# Reading antibody edits against an inorganic diphosphatase

The target is an inorganic diphosphatase from Eubacteriales, possibly one domain of it. The site combines loops with a helical patch.

Target sequence: MKRSVTVIVDRPLGSTHPAHPGLVYPVNYGYVPGVIAADGEEQDAYILGSDEPVRQFTGVLAAVVYRRDDVEEKWVVVPVDADFTEAEIARLIDFQEQYFNSTVHLCGD

Starting antibody Fv: VH: EVQLQESGPSLVKPSQTLSLTCSVTGDSVTNNLYSWIRKFPGNKLEYMGYIASEGNINYHPSLKSRISITRDTSKNQYYLQLNSVTTEDTATYYCARFSLRYWGQGTSVTVSS VL: DIVLTQSPATLSVTPGDSVSLSCRASQSIRSNLHWYQQKSHESPRLLIKYVSIRASGIPSRFSGSGSGTDFTLSINSVETEDFGMYFCQQTYQLPRTFGGGTKLEIK

Predicted structure:
Amino acid sequence: MKRSVTVIVDRPLGSTHPAHPGLVYPVNYGYVPGVIAADGEEQDAYILGSDEPVRQFTGVLAAVVYRRDDVEEKWVVVPVDADFTEAEIARLIDFQEQYFNSTVHLCGD
Amino acid sequence: EVQLQESGPSLVKPSQTLSLTCSVTGDSVTNNLYSWIRKFPGNKLEYMGYIASEGNINYHPSLKSRISITRDTSKNQYYLQLNSVTTEDTATYYCARFSLRYWGQGTSVTVSS
Amino acid sequence: DIVLTQSPATLSVTPGDSVSLSCRASQSIRSNLHWYQQKSHESPRLLIKYVSIRASGIPSRFSGSGSGTDFTLSINSVETEDFGMYFCQQTYQLPRTFGGGTKLEIK
């Protein structure tokens, strides 16, 4: 059974990056309250499987994104019954991950 | 259910300003990114520009000198204004919501003297 | 601007045929390629996003492939409801651009 995760969205789908206004978020992006990442901030997470902007989302941890040139990881959270392949996840997050040396690792059952 | 509906004139004279309205129901115009797209005779589509949820705007570079996209949150509408039109601006105009899953029905605009 | 070139311009087929539609980008767009269908008197409908991910409600007979500059939309066993225009779109670079379209028509 995959881990249940709640994400608070601070970059909703359809918003633009504060420093790079040409960068539109094609997915909801936020953080997991109470989970502290290696950088000392709350754990960042992508939300896939929704075509709507949301303020928060509860789903399951489907994958972890490891950035090779950084100690930082990103979580990928999806609806309970969603089934995303590694390739699909990589394509959906490429808008941001293309600027990093990162890999996507599916979480096992 | 999200619905988008274009309204405005179907005939505009050359050198005038084309003004179109998109009325949005089922969502707030500030809750997503909203776009204007047009389809020319001959089936060519052009992405004209957008207004993002927080209000950031982007325009197609070829239109930048004469296009304006604005919104009115109290009416839940967003607008296209295209100045100094020519016959080459004759097209069907669509409003659409990101990621172009929701489109209006389109409104046909002819630019002719 | 990134130019998307679609071929063929027109594809005449009989229902039940399988077909492939091509979209070529003037430079790499990675996987930022999306497919739309537009039937007569209708607005465009999103079919596939990011090369191969079907939009909600799209039948499995539609599939996509490719990367970089060369992309393909495949329709296995065309149904009568599939006739119309097909457009590709890139979102890698502003301005966002569309291909010129392929008309799928009954033979």

Numbering runs sequentially along each chain, not by an antibody scheme. Binder residues carry VH or VL; all others are the target's. Every structure and binding outcome here is computed, and none is measured. Each mutant is made from and compared with the reference, the best design so far.

## 1. Four edits across both chains

Q: What do VH A52L, S53R and Y102F do together with VL I53L?

A: They are predicted to weaken binding greatly. In the reference, the VH S53 backbone hydrogen-bonds to target G14, VH A52 lies just beside that loop, and VL I53 rests against E88 and L92. Larger side chains may crowd the loop, but the mutant has no reliable pose to show it.

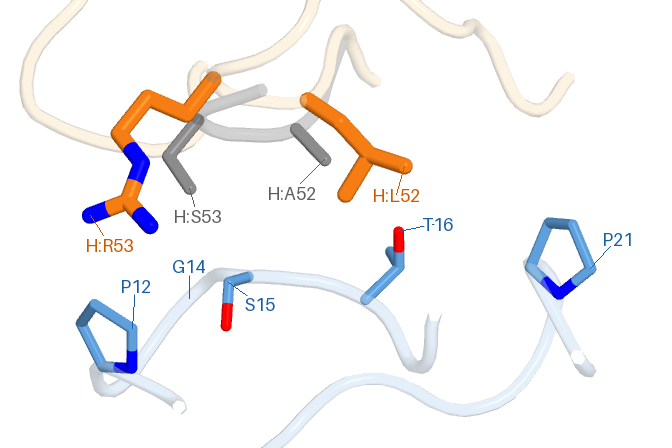
VH S53R and A52L overlaid on the earlier pose near target G14, S15 and T16, with old side chains gray, new ones orange and target residues blue. Dashes in these pictures mark polar contacts in a single prediction; the text goes by what most predictions agree on, which may be fewer bonds.

## 2. Arginine to valine

Q: How does VL R30V fare?

A: This edit alone is predicted to weaken binding sharply. VL R30, in CDR-L1, forms a salt bridge with target D94 and leans on Q98. The mutant cannot be placed confidently, but short, uncharged valine presumably forfeits that bridge.

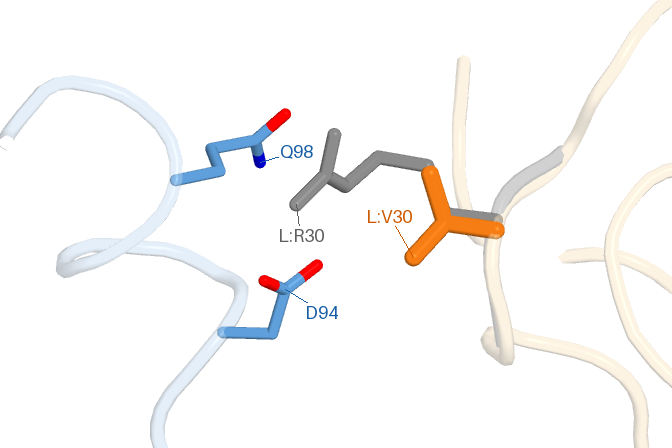
VL R30V overlaid on the earlier pose beside target D94 and Q98.

## 3. A ring in CDR-H3

Q: What follows from VH S99F?

A: The mutant is predicted to strengthen binding and becomes the reference. Neither serine nor phenylalanine touches the target steadily here, so contacts leave the gain unexplained.

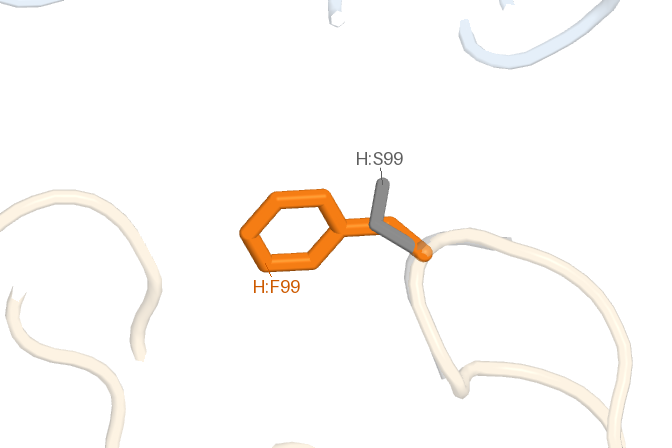
VH S99F, with no target residue near enough to draw.

## 4. A shorter acid

Q: Does VH E54D matter?

A: Predicted binding is about unchanged, and the reference stays. Both acids hydrogen-bond to target T16, including its backbone, so either length seems to serve. Added contacts with S15 bring no clear benefit.

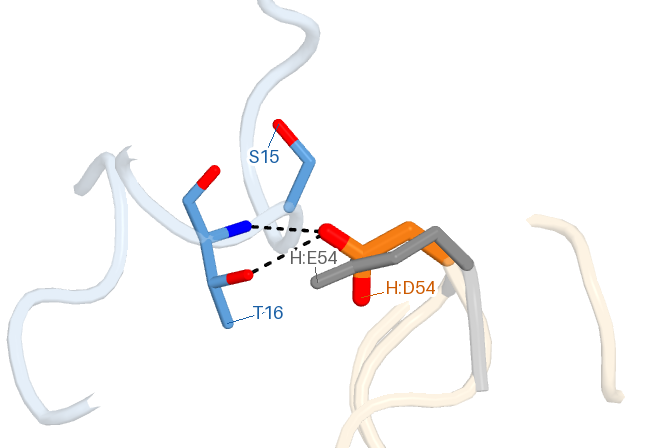
VH E54D beside target S15 and T16.

## 5. Ring to amide

Q: What about VH F98N?

A: It is predicted to weaken binding. Phenylalanine covers target L13, V24 and P26, whereas asparagine only grazes L13 and G14. VH F99 picks up P26, apparently too little to replace the lost nonpolar packing.

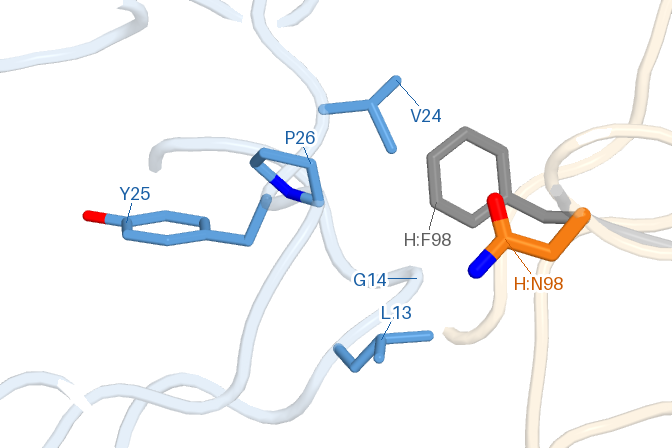
VH F98N near target L13, V24 and P26.

## 6. Glycine in CDR-H1

Q: How does the design take VH N32G?

A: The edit is predicted to weaken binding. Both residues merely brush target L13, G14 and P53, but VH S53 loses its backbone hydrogen bond to G14. The cost may therefore be indirect, through loop shape.

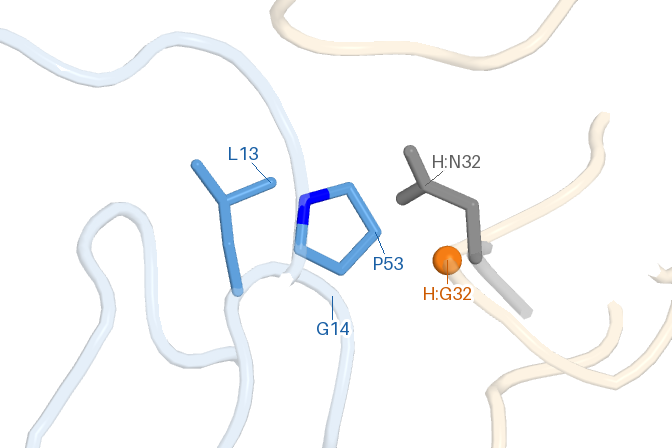
VH N32G near target L13, G14 and P53.

## 7. Edits in three loops

Q: What happens when VH N31W and F98N join VL R96T?

A: Together they are predicted to strengthen binding, and all three enter the reference. Where asparagine hardly reached target P53, VH W31 lies against P12, P53, V54 and R55 and hydrogen-bonds to the P53 backbone. VH N98 bonds to the D51 backbone, VH F99 takes over L13, and VL T96 gives up faint contacts.

Tryptophan's broad ring suits prolines and is a plausible contributor, but it is not tested alone.

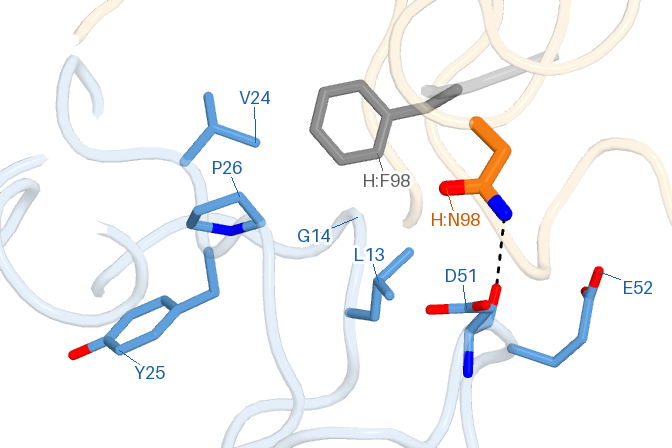
VH F98N among target L13, V24, P26 and D51.

## 8. Isoleucine, glycine and lysine

Q: Where do VH N32I, VH S53G and VL R30K lead?

A: The trio is predicted to weaken binding substantially. VH I32 adds packing on target P12 and G14, but VH G53 loses serine's hydrogen bonds to G14. VL K30 scarcely reaches D94, suggesting that positive charge may not suffice without arginine's reach.

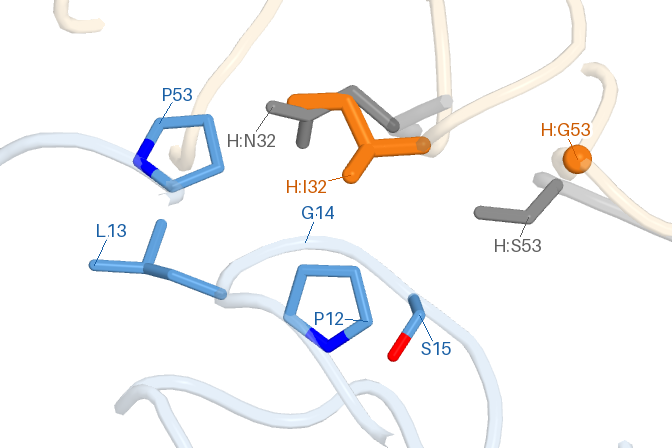
VH N32I and S53G near target P12, G14 and P53, with the old binder laid onto the new pose.

## 9. Glycine in CDR-H2

Q: What is the effect of VH N56G?

A: It is predicted to weaken binding. Asparagine only skims target T16 and P21, and glycine makes no lasting contact. So small a loss explains little; added loop flexibility might contribute.

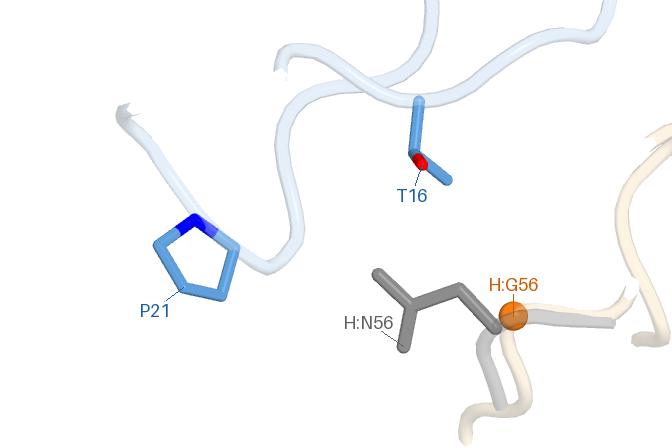
VH N56G beside target T16 and P21.

## 10. Two edits per chain

Q: How do VH N32G and E54D combine with VL V51I and L94W?

A: This mutant is predicted to strengthen binding and replaces the reference. VL I51 gains packing on target R91, while VL W94 has no steady contact. VH D54 keeps the bonds to T16, VH G32 eases off P53, and VH S53 adds a bond to the S15 backbone.

VH N32G alone was unfavorable earlier, so its effect either depends on context or is outweighed here.

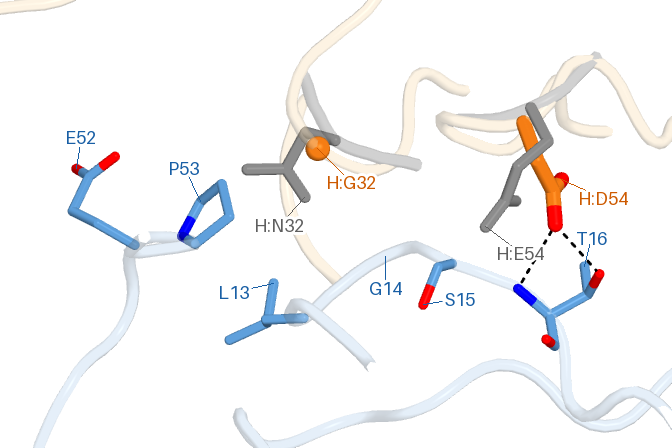
VH E54D and N32G near target G14, S15, T16 and P53.

## 11. Substitutions in four loops

Q: What comes of VH G32I, N56G and R101Y with VL R30N?

A: They are predicted to weaken binding severely. Two salt bridges disappear, from VH R101 to target D51 and from VL R30 to D94. So does the hydrogen bond that VH N56 now makes to T16. Packing by VH I32 on L13 and P53 apparently cannot compensate.

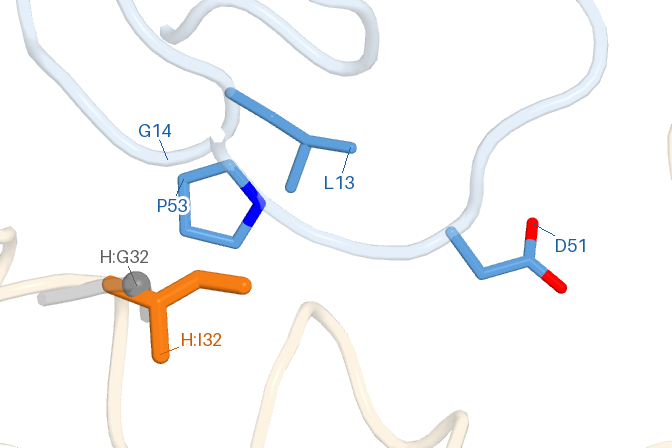
VH G32I near target L13, G14 and P53.

## 12. Aspartate, phenylalanine and glycine

Q: How do VH W31D, VH R101F and VL R30G compare?

A: The set is predicted to weaken binding greatly. Aspartate only brushes target P53 and R55, where tryptophan lay broadly. VH F101 still touches D51 but cannot pair with its charge, and VL G30 loses D94. Any of these losses could matter.

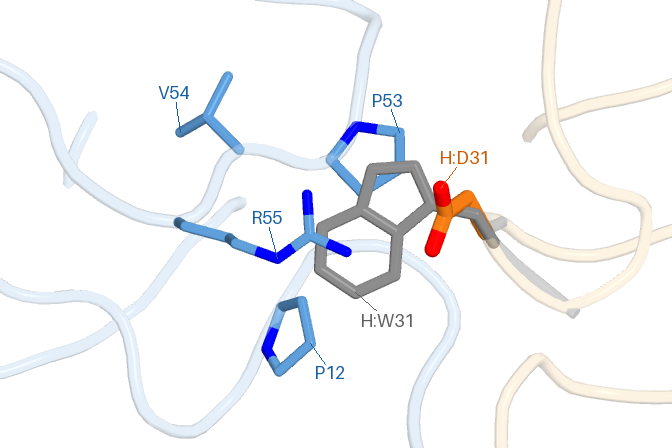
VH W31D facing target P12, P53, V54 and R55.

## 13. Three VH edits

Q: What do VH G32K, F99V and Y102W bring?

A: They are predicted to weaken binding markedly, and no dependable pose emerges. In the reference, VH F99 spans target L13, V24, Y25 and P26, and VH Y102 hydrogen-bonds to E52. Valine may cover too little, and the larger residues may not fit.

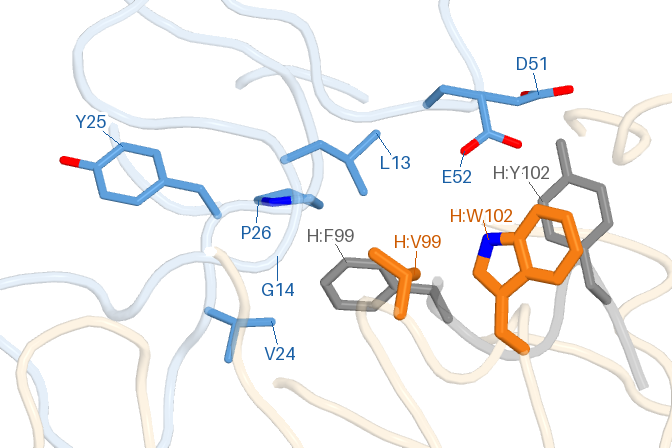
VH F99V and Y102W near target L13, V24, P26 and E52.

## 14. Moving rings and charges

Q: What results from VH W31V, Y50E and D54F?

A: The combination is predicted to weaken binding considerably. Of tryptophan's partners, VH V31 retains only target P53, and VH E50 nearly loses nonpolar V24. VH F54 meets P12 and S15, but its ring cannot reproduce aspartate's hydrogen bonds to T16.

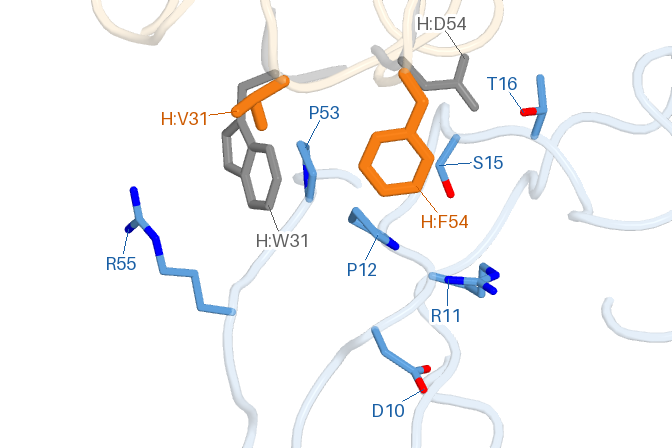
VH D54F and W31V near target P12, S15, T16 and P53.

## 15. Asparagine, tyrosine and valine

Q: How do VH W31N, VH R101Y and VL I51V perform?

A: This mutant is predicted to weaken binding. VH N31 touches only target P53, and VH Y101 trades the D51 salt bridge for a hydrogen bond. VL V51 still meets R91, though VL Y50 lets go of it. Leaving VL R30 intact may explain why the drop is milder than for mutant 12.

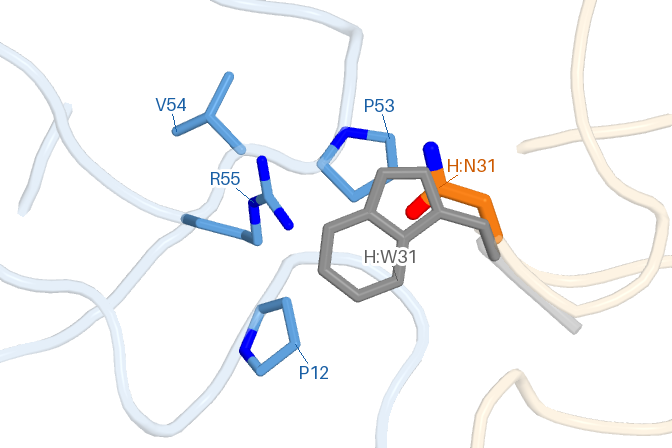
VH W31N beside target P12, P53, V54 and R55.

## 16. Edits in both second loops

Q: What about VH D54L with VL Y50T and S52N?

A: They are predicted to weaken binding sharply. Leucine's side chain cannot hydrogen-bond and hardly touches target T16. VL T50 loses L92 and a backbone hydrogen bond involving R91, while VL N52 preserves serine's bond to R91. The first two edits are the likelier causes.

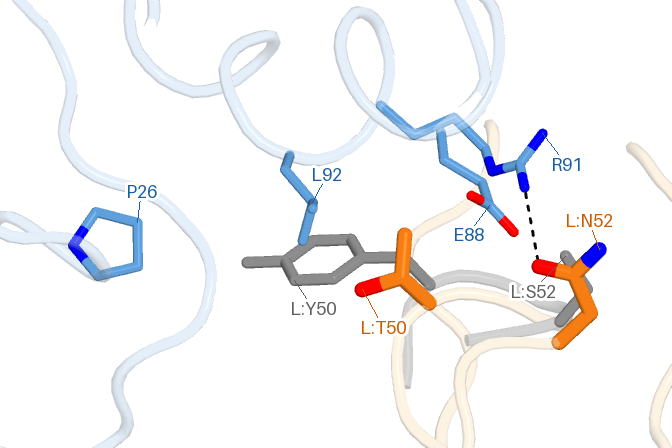
VL Y50T and S52N near target E88, R91 and L92.

## 17. One VH edit and three VL edits

Q: What happens with VH R101K and VL R30N, Y50L and I51F?

A: The four are predicted to weaken binding greatly. VH K101 keeps the salt bridge to target D51, and VL L50 and F51 retain their predecessors' helix contacts. The evident loss is VL R30's bridge to D94, echoing mutant 2.

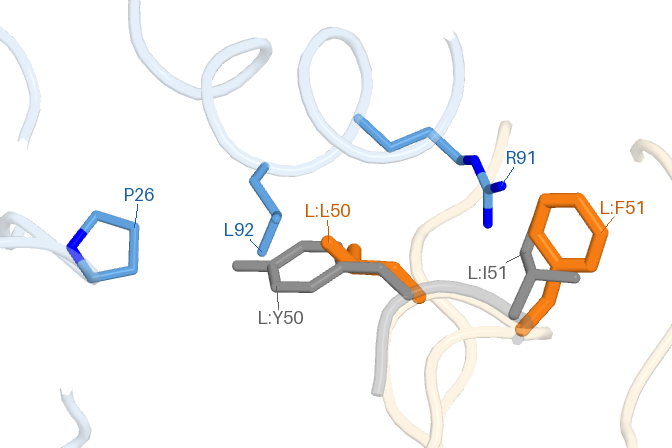
VL Y50L and I51F near target P26, R91 and L92.

## What the predictions favor

Mutant 10 is the best overall and is predicted to bind far more strongly than the start. It carries VH N31W, N32G, E54D, F98N and S99F, plus VL V51I, L94W and R96T.

Final sequence: VH: EVQLQESGPSLVKPSQTLSLTCSVTGDSVTWGLYSWIRKFPGNKLEYMGYIASDGNINYHPSLKSRISITRDTSKNQYYLQLNSVTTEDTATYYCARNFLRYWGQGTSVTVSS VL: DIVLTQSPATLSVTPGDSVSLSCRASQSIRSNLHWYQQKSHESPRLLIKYISIRASGIPSRFSGSGSGTDFTLSINSVETEDFGMYFCQQTYQWPTTFGGGTKLEIK

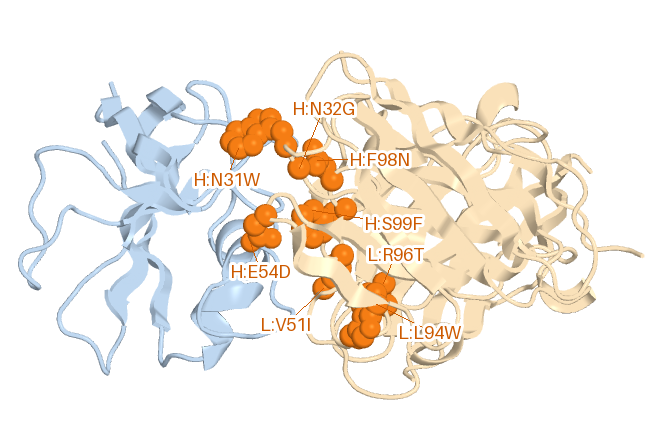
The final complex, with target pale blue, binder pale orange and side chains changed from the start as orange spheres.

The predictions favor positive side chains facing the target's acids. Arginine at VL 30, opposite D94, has the clearest support: every mutant replacing it fares far worse. VH R101 and VL K49 pair with D51, and VH R97 with E52, though none is tested alone.

They also favor broad rings on nonpolar surfaces: VH W31 over target P12 and P53, VH F99 over L13 and V24 to P26, and VH Y50 on V24. VL Y50, I51 and I53 pack along the helix around R91 and L92. The target's G14 to T16 loop suits hydrogen-bonding partners: VH S53, VH N56 and either acid at VH 54.

The predictions discourage removing those charges, shrinking VH W31 or F99, enlarging VH 32, and putting a hydrophobic residue at VH 54. Apart from VL R30, those warnings rest on combined edits, so individual costs remain uncertain.